Scientist: The target is a bacterial transposase IS200-like domain-containing protein: MHFRKSAHTTYKTEYHVVWTPRYRHRLFADAGVKAYAETILKHPEGLEGDIEVIALNVQQDHVHMVIVIPPRIAVASVIQYIKTHSAKILKQKFPFMRRLVWGRPDIWSVGYCVSTVGMNEKVILNYVRSQDEEDRGQQQFEF

The starting design is a 69-residue minibinder: MEERIEALAEEMIEAIESGKGPTDKNFPFPTDKGRPSPIRVVFKPPKNEEEVEEIRLMIRFQLRIVFSQ

Modelled complex:
């Protein structure tokens, strides 16, 4: 398969994906848990090499991800893989998460929202990144 | 802008609850130029109020992203 040779340089299809913890559990209230989750979600193992997470923000009640997926690969397959794989890793690392998911469903919501990022990547990335500043009680002002 | 985002989110939720359930279709919404910008909501049909709230939260966050473009 030659996806690495042409798909990386010919076109980019960027997606903004949002999903939430199951039942809005506050999985990431602890900064260490949040940082670990950000590490595994930013660099998902086992994806094809031309799939890239280029921005990520993990909040207490949602995940924002900007991800590059070649058009030949189904977005749903990639997102389902990332959610399933990260849930497995997080439950192995943090025992309290296993208690939250006794039975089914898992630690993530059953669905997600996705839109294409087509116009101003810098604006979208700045929005995703600036959410941490707003969570600290500091607001951006319109000047 | 938040009022517009909430109104659109409720409109999308009402469509989902009225039997348009899991869908791969895009939901257009207005932009500053009047062009629709597609959002896709992918979910299984909600089974209870908590699942509806999860979908509503996801839609609100996605709309904020799109309106920041």
């Amino acid at each position: 398969m030659h996806f690495r040779k042409s798909a990386h340089t010919t076109y980019k299809t960027e997606y903004h994906v949002v999903w939430t913890p199951r039942y809005r559990h506050r999985l990431f209230a602890d900064a260490g848990v949040k940082a670990y989750a950000e590490t595994i979600l930013k660099h998902p193992e086992g994806l094809e090499g031309d799939i890239e997470v280029i921005a990520l923000n993990v909040q207490q009640d949602h995940v924002h991800m900007v991800i590059v997926i070649p058009p030949r690969i189904a977005v749903a397959s990639v997102i389902q893989y990332i959610k399933t794989h990260s849930a497995k890793i997080l439950k192995q690392k943090f025992p309290f998460m296993r208690r939250l998911v006794w039975g089914r469903p898992d630690i993530w919501s059953v669905g997600y929202c996705v839109s294409t990022v087509g116009m101003n990547e810098k604006v979208i990335l700045n929005y995703v990144r600036s959410q941490d500043e707003e969570d600290r009680g500091q607001q951006q002002f319109e000047f | 802008m938040e009022e517009r985002i909430e109104a659109l989110a409720e409109e999308m939720i009402e469509a989902i609850e009225s039997g348009k359930g899991p869908t791969d279709k895009n939901f257009p919404f207005p932009t500053d130029k009047g062009r629709p910008s597609p959002i896709r909501v992918v979910f299984k049909p909600p089974k209870n109020e908590e699942e509806v709230e999860e979908i509503r939260l996801m839609i609100r966050f996605q709309l904020r992203i799109v309106f920041s473009q």

How does it sit on the target?

Colleague: It has two helices and two strands, but no reliable placement. All the structures and effects here are computed predictions, judged at the interface, rather than measurements. This design is the current lead until a candidate beats it, and only then do mutations carry forward.

Scientist: Predict the consequence of the binder mutations R64L/I65T for target engagement.

Colleague: Probably no change. The second helix loses a charge and gains a hydroxyl, but the binder still finds no definite position.

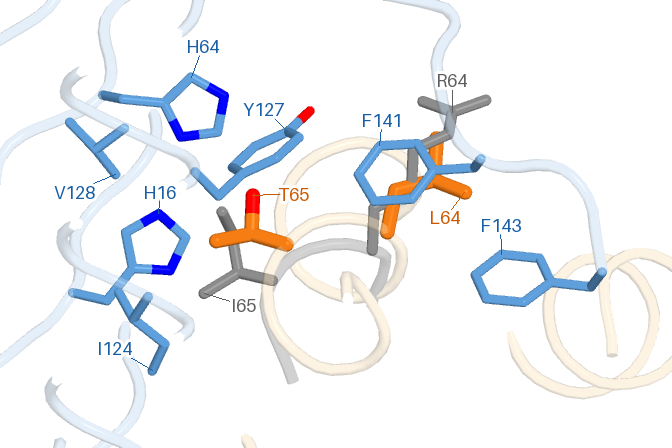
R64L/I65T, with old side chains gray, new ones orange, and target residues including His16, His64 and Ile124 blue. These views use one predicted model apiece and draw its polar contacts as dashes; a bond that most other predictions lack is treated as absent in the text.

Scientist: Can you tell me whether E11R/S18K/F43Q improves or worsens binding?

Colleague: It improves predicted binding and becomes the current lead. The binder now settles into place: on its first helix, Arg11 forms a salt bridge with target Asp132, which glutamate would probably repel, and Lys18 grazes target Glu142. In a loop, Gln43 rests on target Val110 and hydrogen-bonds to Gly111's backbone. No mutation can be credited alone.

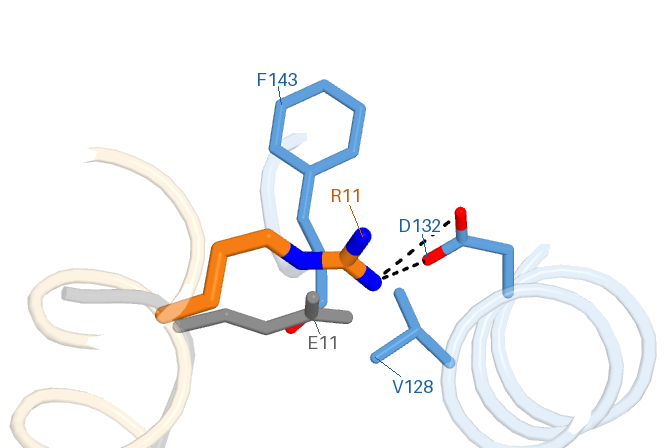
E11R with target Val128, Asp132 and Phe143, the old binder overlaid on the new pose.

Scientist: Assess whether D24M/P38D/F67K is likely to gain or lose affinity.

Colleague: Likely to lose it, and the placement becomes uncertain. Binder Pro38 lies against target Met119, Ile124 and Tyr127, and binder Phe67 against target Glu121 and Ile124. Charges may suit that largely hydrophobic patch poorly.

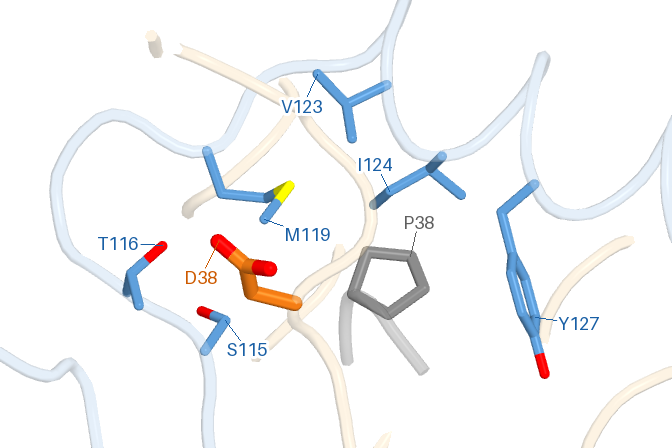
P38D overlaid on the earlier pose, with target Met119, Ile124 and Tyr127.

Scientist: Is M58H/Q62G harmful or helpful to the complex?

Colleague: Very harmful, by prediction, leaving no dependable pose. On the second helix, Met58 covers target Val18, Trp19 and Tyr112, while Gln62 hydrogen-bonds to target Ser115 and the His16 backbone. Histidine is more polar than methionine, and glycine removes a side chain and may loosen the helix.

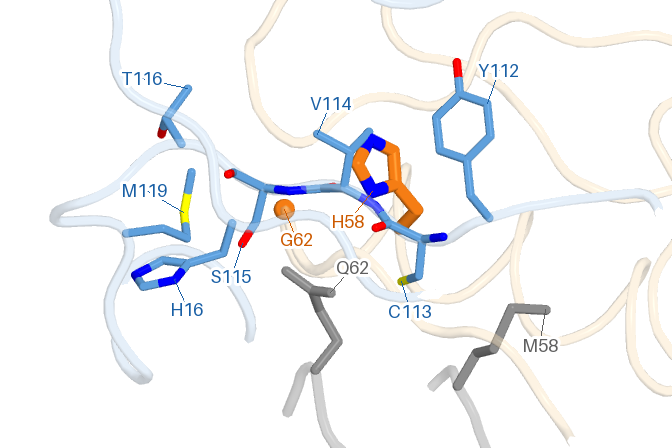
M58H/Q62G overlaid on the earlier pose, with target His16, Tyr112 and Ser115.

Scientist: Would Q62M hurt how this binder sticks?

Colleague: No, it's predicted to help greatly, and becomes the current lead. Binder Met62 gives up glutamine's hydrogen bonds but nestles against two target strands, His16 to Val18 and Cys113 to Ser115. Flexible hydrophobic bulk seems worth more here than those bonds.

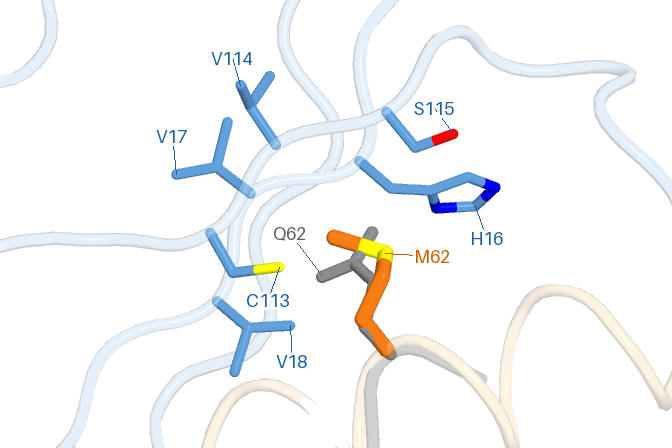
Q62M with target His16 to Val18 and Cys113 to Ser115.

Scientist: What is the expected affinity change for R4V/V41L/E53A?

Colleague: A decrease. Binder Leu41 sits closer against target Cys113, and position 53 still only brushes target Arg24. But binder Arg4's salt bridge to target Glu121 disappears, which may outweigh the added packing.

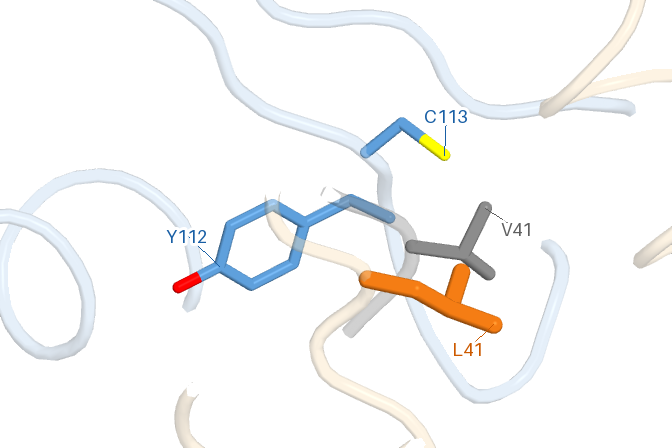
V41L with target Tyr112 and Cys113.

Scientist: Predict what L8R/V42M does to engagement.

Colleague: Probably much weaker engagement. Binder Leu8 leans on target Leu125 and Val128, whereas arginine finds no lasting partner, perhaps because that surface is nonpolar. Binder Met42 keeps the backbone bond to target Tyr112, but the binder moves and loses its bridge to target Glu121.

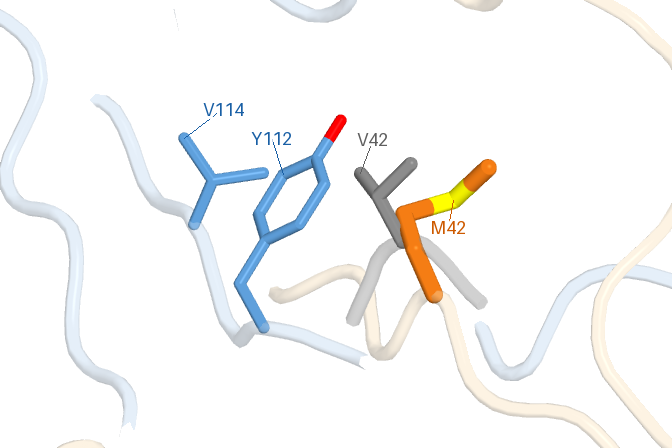
V42M with target Tyr112 and Val114.

Scientist: Does P45A/M62R/F67Y improve or worsen binding?

Colleague: It sharply worsens predicted binding, and no clear placement survives. Binder Pro45 has no regular partner and Phe67 meets target Glu121. My suspicion falls on putting a charge into binder Met62's snug site, though that change isn't isolated.

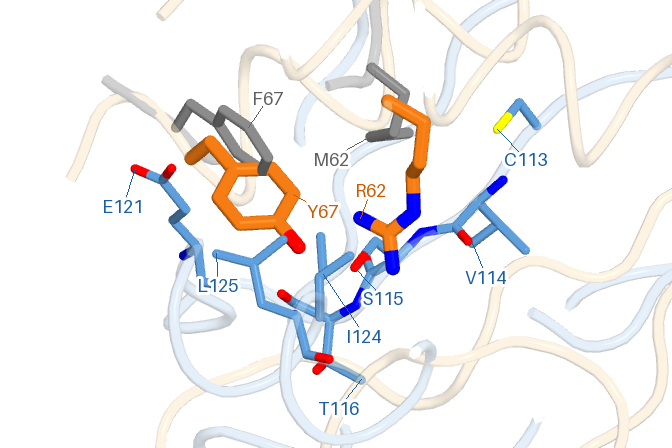
M62R/F67Y overlaid on the earlier pose, with target Cys113, Ser115 and Glu121.

Scientist: Is I16V/L57I likely to gain or lose affinity?

Colleague: Likely to lose it. Binder position 16 stays off the interface, while 57 keeps target Thr20 and trades Asp61 for Arg24. Binder Glu51 also leaves target Val110. These small changes don't clearly explain the loss.

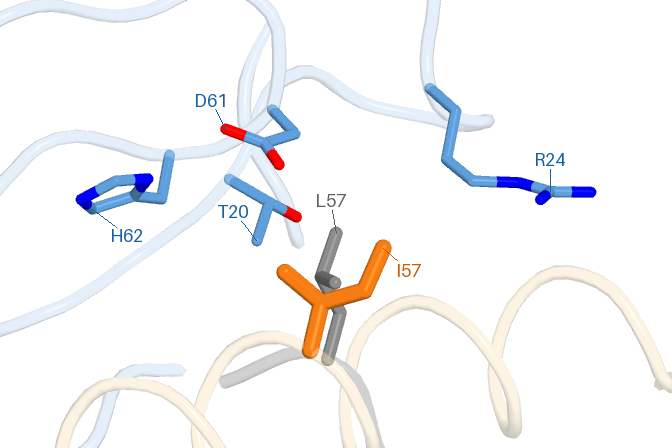
L57I with target Thr20, Arg24 and Asp61.

Scientist: Is F29V/S37I harmful or helpful?

Colleague: Helpful, as modelled, making this the current lead. Binder Ser37 only skims target Tyr127, whereas Ile37 presses on target Val117; binder position 29 loses a faint contact. The new hydrophobic pairing may compensate as the binder shifts and sheds its bridges to target Glu121 and Asp132.

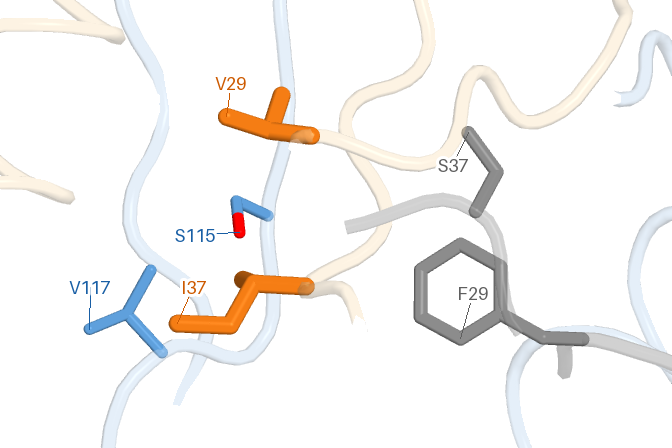
F29V/S37I with target Ser115 and Val117, the old binder overlaid on the new pose.

Scientist: Would P30L/I39V/M62A hurt binding?

Colleague: Yes, it's predicted to hurt badly. Binder positions 30 and 39 have little or no contact either way, but Ala62 retains only target Cys113 of methionine's partners. Alanine is probably too short to span both strands. The binder moves, losing a backbone bond to target Ser115.

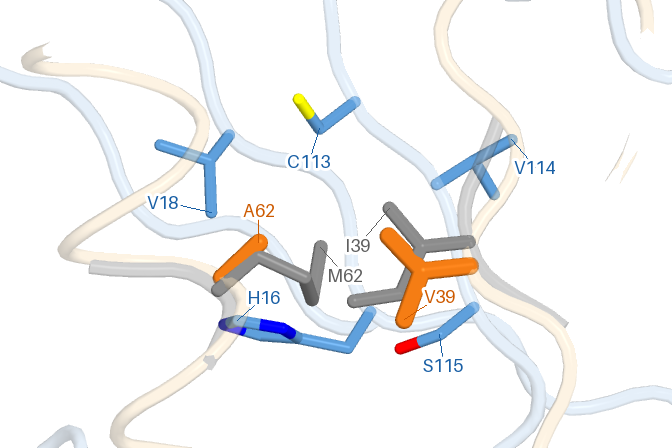
I39V/M62A with target His16, Val18 and Cys113, the old binder overlaid on the new pose.

Scientist: What affinity change is expected for P36L/L57T/F61A?

Colleague: None to speak of, so the current lead stays. Binder Thr57 lets go of target Arg24, Ala61 keeps target His62 but not Asp61, and position 36 remains unengaged. Extra packing by binder Val41 and Met58 may offset those losses.

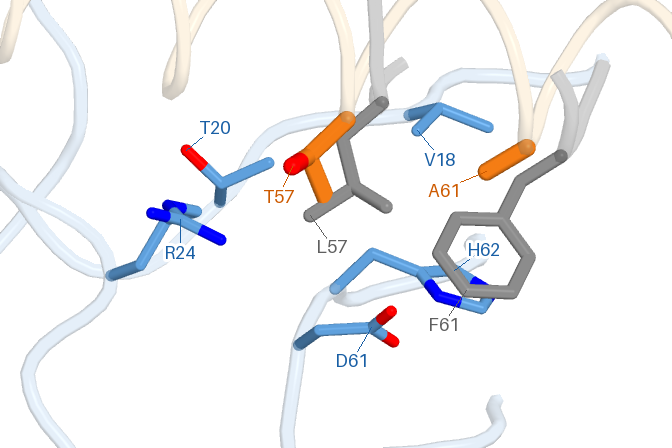
L57T/F61A with target Arg24, Asp61 and His62.

Scientist: Predict the consequence of I39F/L57Y/M58I.

Colleague: Probably far weaker engagement. Binder Tyr57 adds hydrogen bonds to target Asp61 and His62, and binder Phe39 adds packing. Yet the pose changes, and binder Ile58 trades target Gly111 and Tyr112 for Thr20 and Cys113. Larger rings or a branched side chain may disturb the fit.

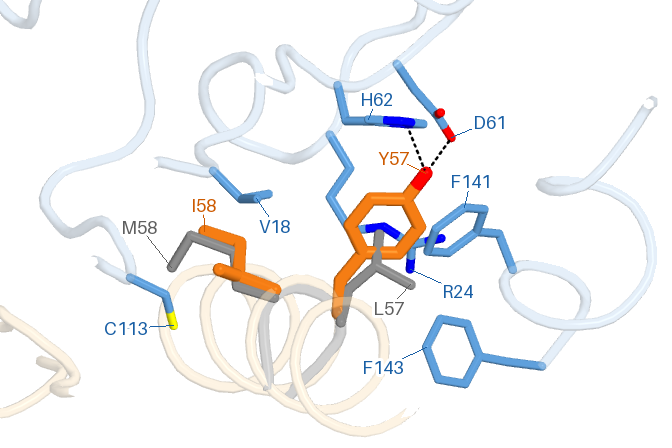
L57Y/M58I with target Val18, Asp61 and His62, the old binder overlaid on the new pose.

Scientist: Can you tell me whether K25R/K44P/F61A improves or worsens binding?

Colleague: It improves predicted binding and takes over as the current lead. Unlike lysine, binder Pro44 rests on target Val110, and it may stiffen its loop. Binder Arg25 stays unengaged, Ala61 again keeps only target His62, and binder Glu54 gains a hydrogen bond to target Ser109. Proline is a plausible but unproven contributor.

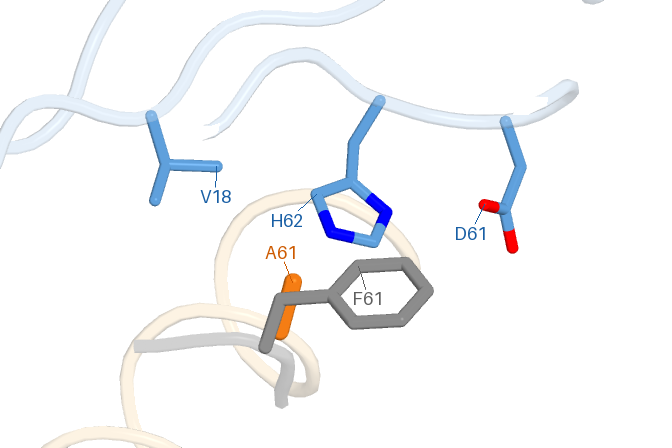
F61A with target Val18, Asp61 and His62.

Scientist: Assess whether E6K/I59L gains or loses affinity.

Colleague: Likely to gain it, so it becomes the current lead. Neither new residue holds a target contact, leaving the cause unclear. Elsewhere, binder Arg40 gains a hydrogen bond to target Gln131, while a bridge to target Arg24 goes.

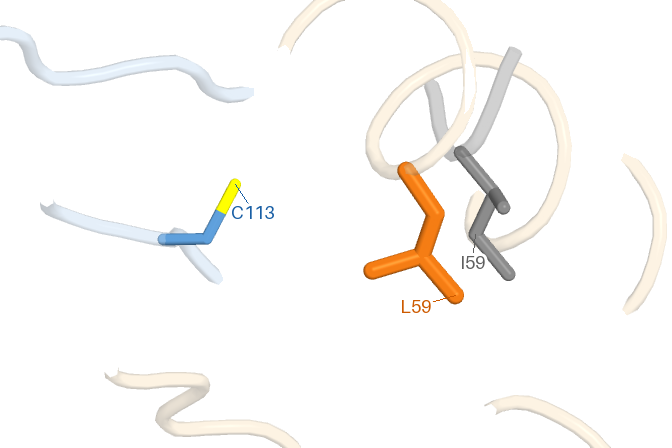
I59L with target Cys113.

Scientist: Is L8I/R40E/I65V harmful or helpful?

Colleague: Very harmful, as modelled. Binder Glu40 keeps the backbone bond to target Val114 but loses Gln131, possibly through shorter reach or reversed charge. Binder position 8 releases target Phe143, and binder position 65 swaps target His64 for Ile124 and Tyr127 as the pose moves.

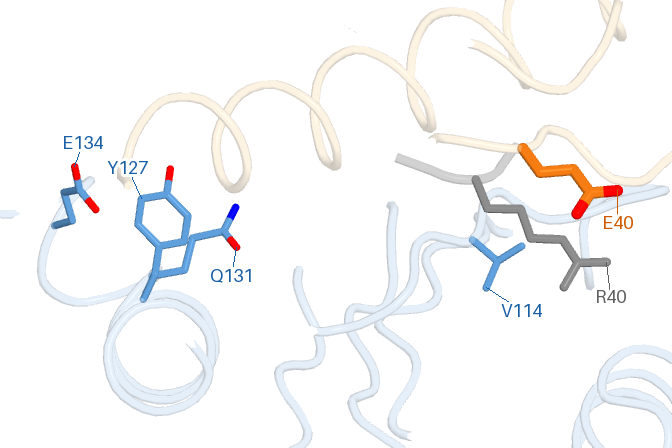
R40E with target Val114, Gln131 and Glu134.

Scientist: Would P28W/M58F/M62Y hurt how it sticks?

Colleague: Yes, it's predicted to hurt severely. Binder position 28 loses target Phe141, and Phe58 loses target Val18. Binder Tyr62 hydrogen-bonds to target Ser115 but abandons His16, Val17 and Val114. The binder shifts, suggesting rigid rings fit less readily than methionines.

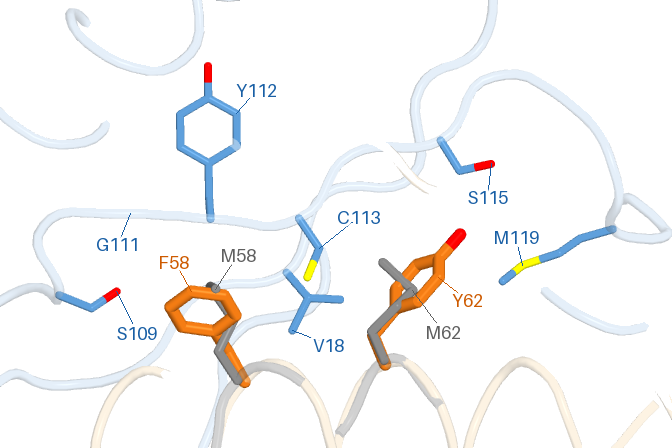
M58F/M62Y with target Val18, Cys113 and Ser115, the old binder overlaid on the new pose.

Scientist: What is the expected affinity change for R25S/V42W/M62I?

Colleague: A decrease. Binder Trp42 keeps its backbone bond and adds target Val110, while position 25 loses a glancing contact. Binder Ile62 misses target Val17 and Val114, so hydrophobicity without methionine's reach may be insufficient.

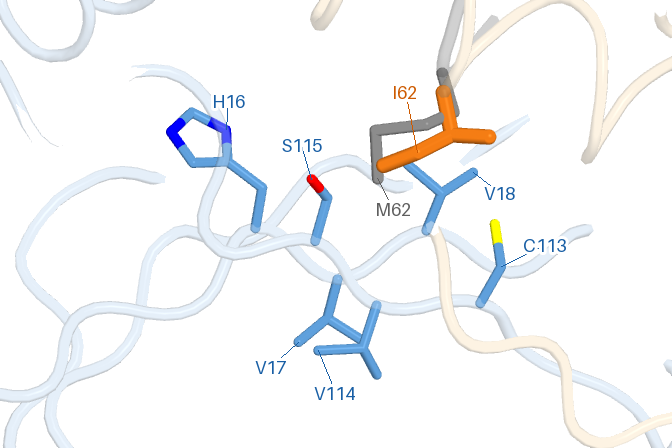
M62I with target His16, Val17 and Val114.

Scientist: Predict the consequence of D24P/P30I/R40V.

Colleague: Probably weaker engagement. Binder Val40 preserves the backbone bond but loses target Gln131, and position 30 leaves target Phe143. Proline at 24 might also distort the binder's first strand. The pose shifts, taking binder Pro38 off target Ile124 and Val128.

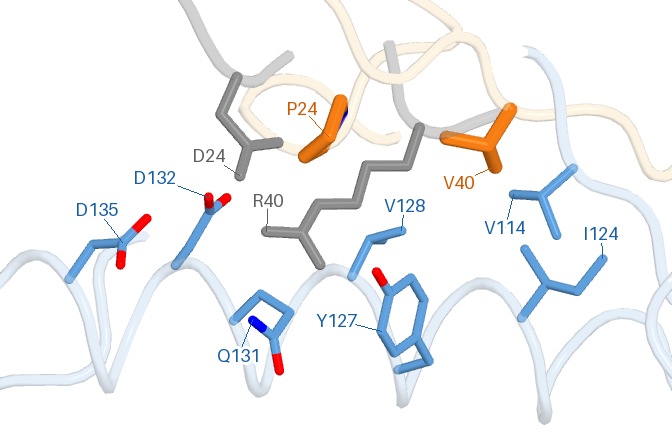
D24P/R40V with target Val114, Gln131 and Asp135.

Scientist: Which design is best overall?

Colleague: The one carrying E6K/E11R/S18K/K25R/F29V/S37I/F43Q/K44P/I59L/F61A/Q62M, predicted to be far better than the start, with a confidently modelled interface: MEERIKALAERMIEAIEKGKGPTDRNFPVPTDKGRPIPIRVVQPPPKNEEEVEEIRLMLRAMLRIVFSQ

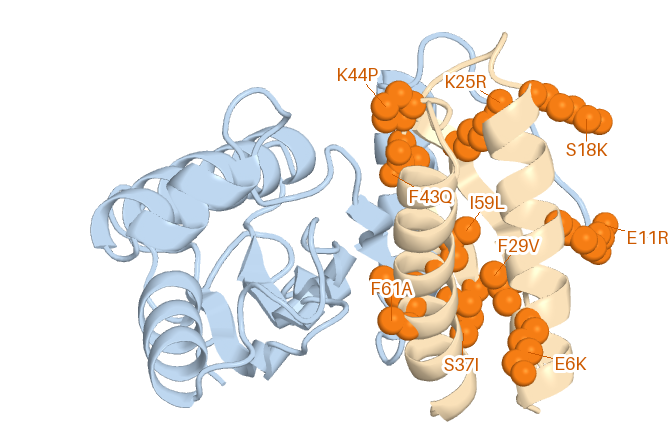
The final complex, target pale blue and binder pale orange, with side chains changed from the start as orange spheres.

Scientist: So what does this target want from a binder?

Colleague: The predictions favor long, flexible hydrophobic side chains at binder positions 58 and 62, against the target strands around Val18 and Cys113. Methionine at 62 has the clearest support, since it helps on its own. Alongside, binder positions 40 and 42 pair backbones with target Val114 and Tyr112, with arginine at 40 also reaching target Gln131.

Around that center, they favor binder Pro38 on target Ile124 and Val128, binder Pro44 on target Val110, and binder Leu8, Pro28 and Pro30 around target Phe141 and Phe143. Alanine suffices at binder position 61. They disfavor charge at 8, 38 or 62, tiny, branched or aromatic replacements for Met62, and replacing Met58 or Arg40, though those warnings all come from combined mutations.